Side-chain replacements in a minibinder against isochorismatase

The target is an isochorismatase from Pseudomonadota.

Target sequence: MTTTPSPILTLERMREDIAKVLHEDASEIRDDDNLIDLGLDSIRAMTLLTRWREAGAHIDFADMAQRPELGYWWRLVRDGLPQN

Starting binder sequence: PDELLREIIEIAREFLPDEDIERAVRRYESLREAGLLPPREGYEMFTMHLAFDVYRRLKDALGGGDGEEDKRLITSAATRLARKLTRLIKRYYN

Predicted structure:
């Protein structure tokens, strides 16, 4: 079995960060949940964006607003660039 | 009045009614006057607020927005606003 090199930021780290700002358990945050429906607001979303950018993520406002879903955001971070 | 704020408002009018923009501006100005917003991050927070507001309004107008076509409509409008505002802010601070 091969493991990919650890990225600076991981899916589970992002899940934990989201759960923390929402005051939920990480197990309550599914990859396909709409985070705005779960209560994520612009201030908390900006906090996450700043934190993830400091960790090296290439994600911006358009990514977060386009599909506010953990799975989508992780794929952008892992793949290195937003579409187009 | 802040030139950046004015340009943000002009762009936002393409996506939101004036009443929603005026409400968001008043909230932004109140937080800024209270010293609760850093300069650049304050504008980024304001633009993210506007983009999330477009998302919520379109989802409500589409009765929940669960269909594939509805998701594309919501995504397109919110993304266009967010991308325009992100480029504007980057020009001011880069």
């Amino acid at each position: 079995m091969t493991t990919t090199p650890s990225p600076i930021l991981t899916l589970e780290r992002m899940r934990e960060d989201i759960a923390k700002v929402l005051h939920e358990d990480a197990s309550e945050i599914r990859d396909d949940d709409n985070l705005i429906d779960l209560g994520l607001d612009s201030i908390r979303a900006m906090t996450l964006l700043t934190r993830w950018r400091e960790a090296g993520a290439h994600i911006d406002f358009a990514d977060m607003a386009q599909r506010p879903e953990l799975g989508y955001w992780w794929r952008l971070v892992r793949d290195g660039l937003p579409q187009n | 009045p802040d030139e950046l704020l004015r340009e943000i408002i002009e762009i936002a009018r393409e996506f939101l009614p004036d009443e929603d923009i005026e409400r968001a501006v008043r909230r932004y100005e109140s937080l800024r006057e209270a010293g609760l917003l850093p300069p650049r991050e304050g504008y980024e927070m304001f633009t993210m607020h506007l983009a999330f507001d477009v998302y919520r309004r379109l989802k409500d107008a589409l009765g929940g927005g669960d269909g594939e076509e509805d998701k594309r409509l919501i995504t397109s409008a919110a993304t266009r606003l967010a991308r325009k505002l992100t480029r504007l802010i980057k020009r001011y601070y880069n």

All structures and binding effects described here are computed predictions, not measurements.

The first variant carries M45V in helix 3 of the binder. The starting design has no reliably modelled pose, so the methionine has no assignable partners. The variant is predicted to keep about the same affinity and is not carried forward. The shorter, branched side chain leaves the pose unresolved.

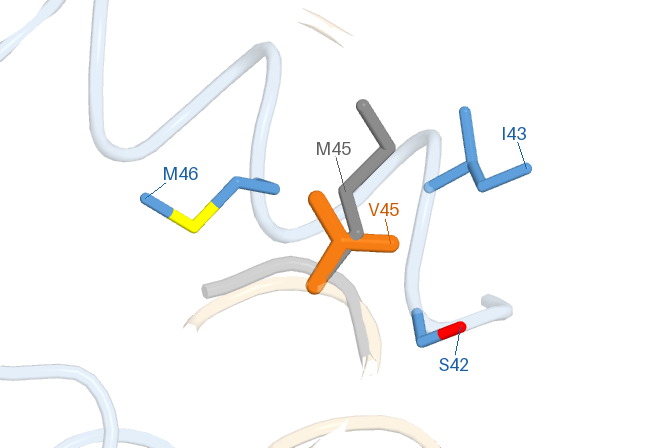
M45V beside target S42, I43 and M46, with the old side chain in gray, the new one in orange and target residues in blue. Only one of the repeated predictions is pictured each time, with dashes for its possible hydrogen bonds; the text counts only contacts that most of the models share.

F52H in helix 3 is paired with R83V in helix 4, again at positions without defined contacts. Per the model, the pair probably lowers affinity, and the starting design stands. No dependable pose emerges. Making an aromatic side chain more polar may be costly, but so may removing the arginine.

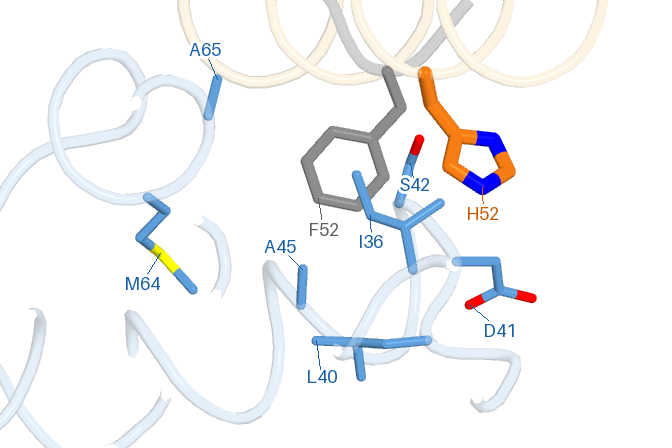
F52H among target I36, D41, S42, A45 and A65.

F52Q changes the same phenylalanine, together with T75I in helix 4, whose partners are likewise undefined. This combination is expected to hinder binding and is set aside. The complex remains uncertain. Both polar replacements of F52 accompany a loss, suggesting a preference for a hydrophobic side chain, although neither is tested alone.

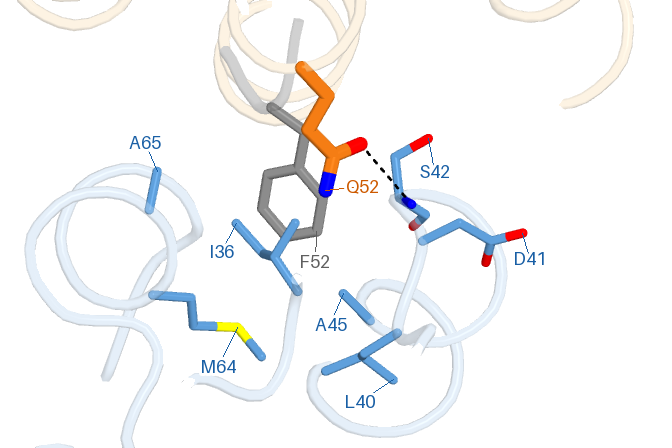
F52Q among target I36, D41, S42, A45 and A65.

T86S removes a methyl group from a helix 4 threonine with no assigned contacts. The variant gains predicted affinity and becomes the best design so far. The binder now takes a well-defined pose, with S86 against target F61. The smaller side chain may let the helix settle more comfortably beside that ring.

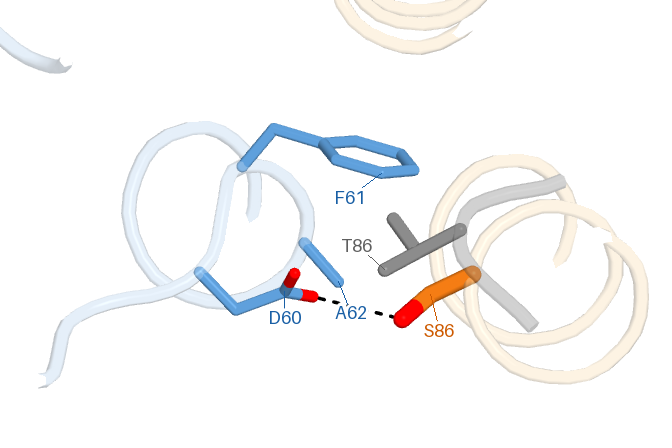
T86S beside target D60, F61 and A62.

Y55F and S86V are made together. In helix 3, Y55 hydrogen-bonds to target N34 and D37 and lies against N34 and I36, while the binder's S86 meets target F61. The model suggests that affinity falls, and neither replacement is kept. The pose becomes uncertain again. Valine restores a branched shape like threonine's at position 86, a plausible cause, though its effect cannot be separated from that of Y55F.

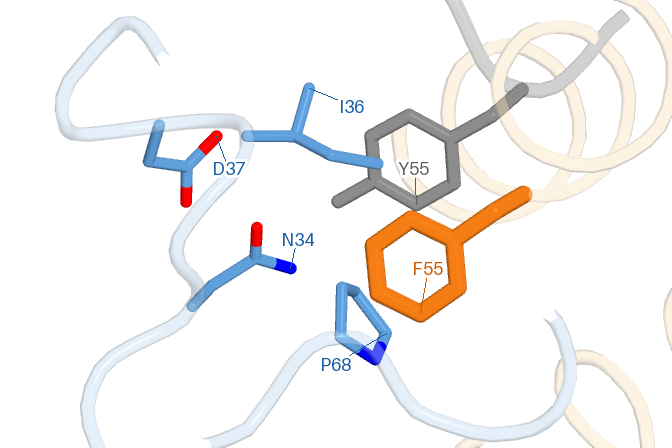
Y55F near target N34, I36, D37 and P68.

E41Q and R83Q neutralize a helix 3 glutamate that touches target M46 and a helix 4 arginine that hydrogen-bonds to target Q66. The pair is computed to be binding-neutral and is not adopted. Q41 only grazes target M46, Q83 grazes target A62, and binder K90 gains a salt bridge to target D60. Either the original contacts contribute little or the new bridge offsets their loss.

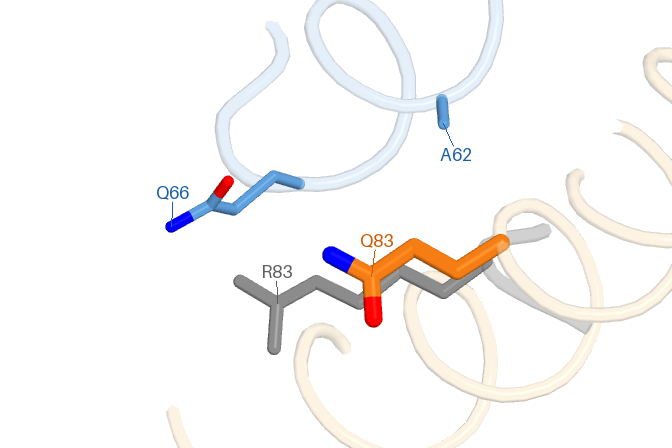
R83Q near target A62 and Q66.

Y55E puts a carboxylate in place of the tyrosine that contacts target N34, I36 and D37. The variant loses a great deal of predicted affinity, so tyrosine stays. The binder can no longer be placed reliably. Glutamate probably suits this patch poorly because it brings negative charge toward target D37 and offers little nonpolar surface to I36.

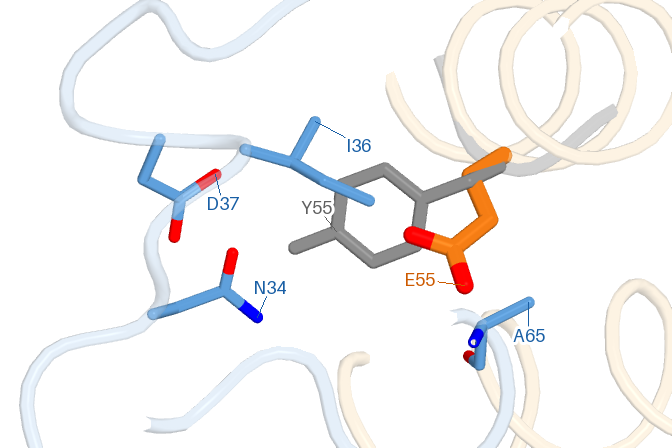
Y55E laid onto the earlier design's pose, near target N34, I36, D37 and A65.

F52W enlarges the ring that rests on target I36, D41, S42, A45 and A65. Per the model, it probably leaves affinity much as it is, and phenylalanine is retained. Tryptophan gives up target S42, reaches L40 and P68, and hydrogen-bonds to the backbone of A65, a residue that binder M48 now also touches. The site seems to accept either large hydrophobic ring, and the added contacts bring no clear benefit.

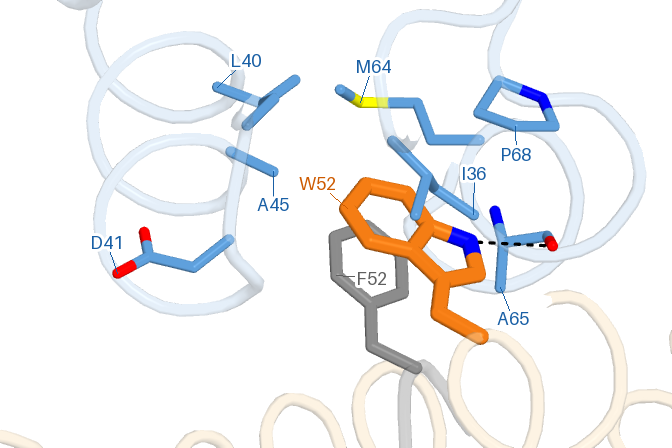
F52W among target I36, L40, D41, A45, A65 and P68.

L31V shortens a helix 2 residue that has no persistent contact with the target. It is predicted to help binding and joins T86S in the best design so far. Valine only brushes target I43, which hardly explains the gain. An effect on the binder's own packing is possible.

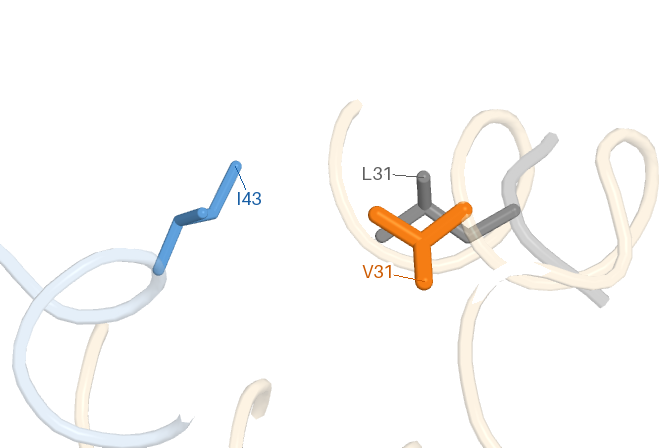
L31V beside target I43.

T79Y places an aromatic ring in helix 4, where threonine lies against target Q66. The variant roughly keeps its modelled affinity and is not taken further. Tyrosine touches both A62 and Q66 of the target, so there appears to be room for bulk here, but little reward for it.

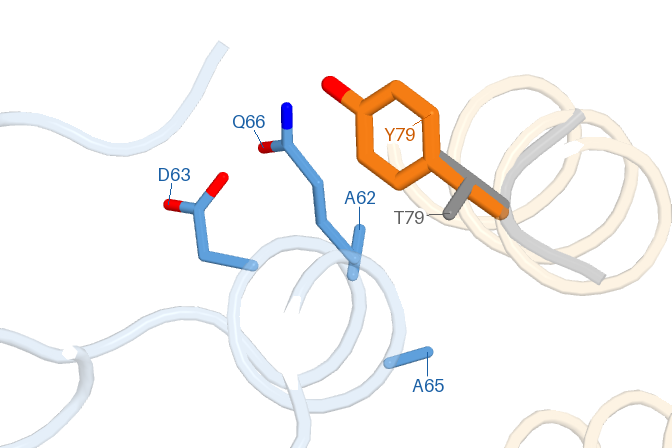
T79Y near target A62, D63, A65 and Q66.

Y55I replaces the tyrosine, which at this stage rests on target N34 and I36 and hydrogen-bonds to D37. The model points to a large boost in affinity, making this the best design so far. Isoleucine sits against target I36 and P68. Elsewhere, binder M48 and A51 gain contact with target A65, and binder F52 with target P68. A compact hydrophobic side chain probably lets helix 3 seat more closely, outweighing the lost hydrogen bond.

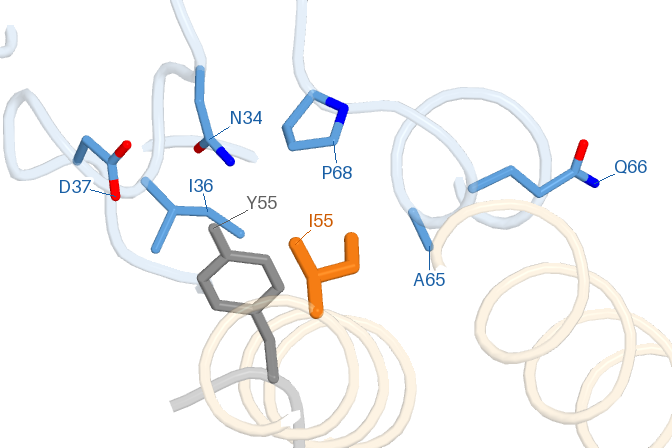
Y55I near target N34, I36, D37, A65 and P68.

E44L removes the charge from a helix 3 residue lying against target M46 and F61. It is expected to hinder binding severely and is discarded. No reliable pose remains. Despite its hydrophobic neighbors, the glutamate is also near target R53, and losing that electrostatic attraction may explain the result.

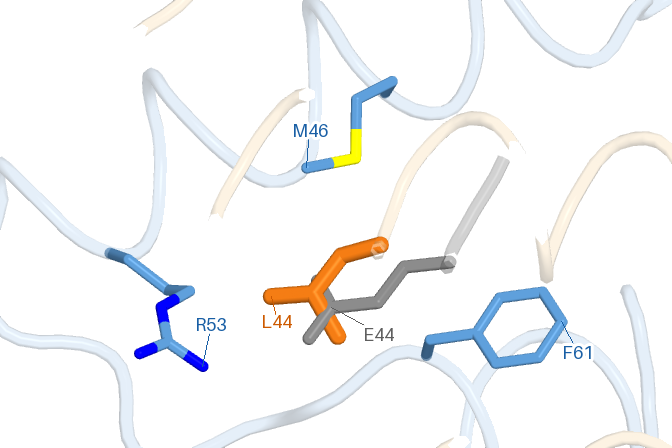
E44L beside target M46, R53 and F61.

L37F changes a loop residue with no stable target contact, and the accompanying A51V enlarges a helix 3 residue touching target A65. The variant gains predicted affinity, and both replacements are carried forward. F37 reaches target I43 and M46, V51 stays on target A65, and binder F52 gains contact there too. Broader hydrophobic coverage is a likely reason, but neither replacement can be credited alone.

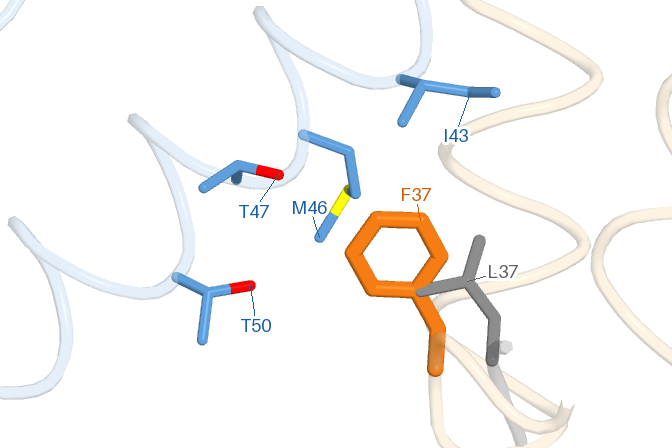
L37F near target I43, M46, T47 and T50.

M48S shortens a helix 3 methionine nestled among target S42, A45, M46, F61, M64 and A65. Per the model, it probably lowers affinity, so methionine remains. Serine makes only glancing contact with target S42, F61 and A65. It presumably leaves unfilled a largely nonpolar hollow that the long, flexible methionine can occupy.

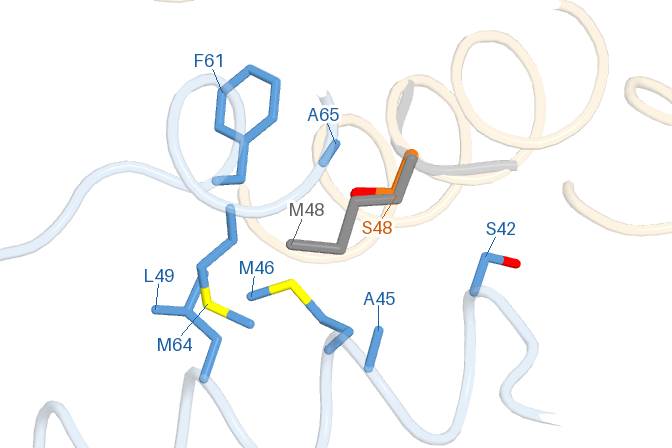
M48S among target S42, A45, M46, F61, M64 and A65.

A82V and I89L alter helix 4 residues that touch target A62 and F61, respectively. Together they are binding-neutral in the prediction and are not kept. Each new side chain retains its partner, but binder T79 loses contact with target Q66, and binder S86 with target F61. The packing seems to shift without improving.

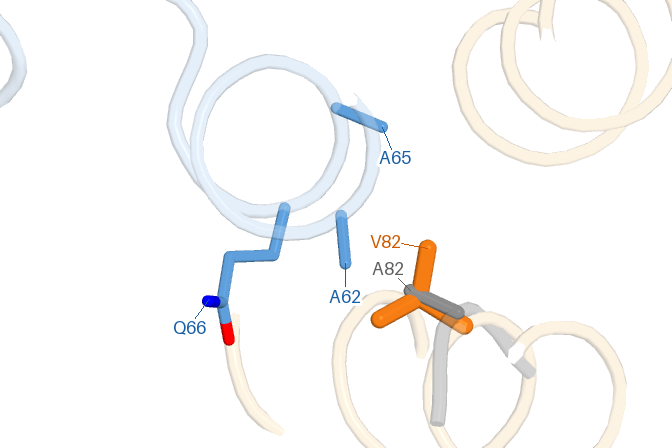
A82V beside target A62, A65 and Q66.

A78I adds bulk where a helix 4 alanine meets target Q66. The variant suffers a large loss of predicted affinity and is dropped. Isoleucine still touches Q66, but binder F52 and I55 both lose target P68, and binder T75 loses target R67. The larger side chain probably acts as a wedge, holding the neighboring surfaces apart.

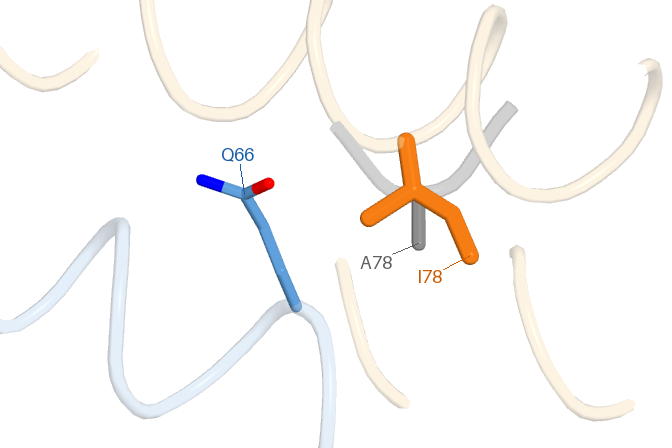
A78I beside target Q66.

The best design overall combines L31V, L37F, A51V, Y55I and T86S. It has a confidently modelled interface and is predicted to bind far better than the starting design.

Final binder sequence: PDELLREIIEIAREFLPDEDIERAVRRYESVREAGLFPPREGYEMFTMHLVFDVIRRLKDALGGGDGEEDKRLITSAATRLARKLSRLIKRYYN

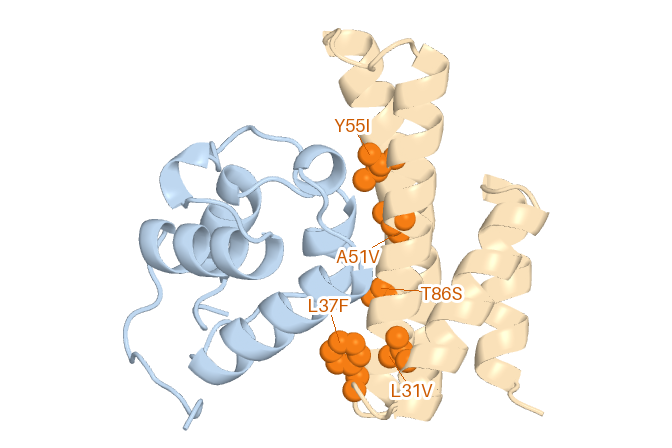
The whole final complex, with the target in pale blue, the binder in pale orange and side chains that differ from the start as orange spheres.

Against this target, the predictions favor a hydrophobic face on binder helix 3: a long side chain at 48 between target M46, F61 and M64, a large aromatic ring at 52 near target I36 and A45, and a compact aliphatic residue at 55 against target I36 and P68. Binder F37 and V51, favored as a pair, add cover over target I43, M46 and A65. Around this core, binder R27, E44 and K59 form modelled salt bridges with target D41, R53 and D37, respectively, although only E44 is tested by replacement.

On helix 4, the predictions favor small residues at 78 and 86, facing target Q66 and F61, while position 79 tolerates a ring. They disfavor bulk at 78, a short polar residue at 48, negative charge at 55 and a hydrophobic substitute for E44. Less certainly, they also argue against polar residues at 52 and branched ones at 86.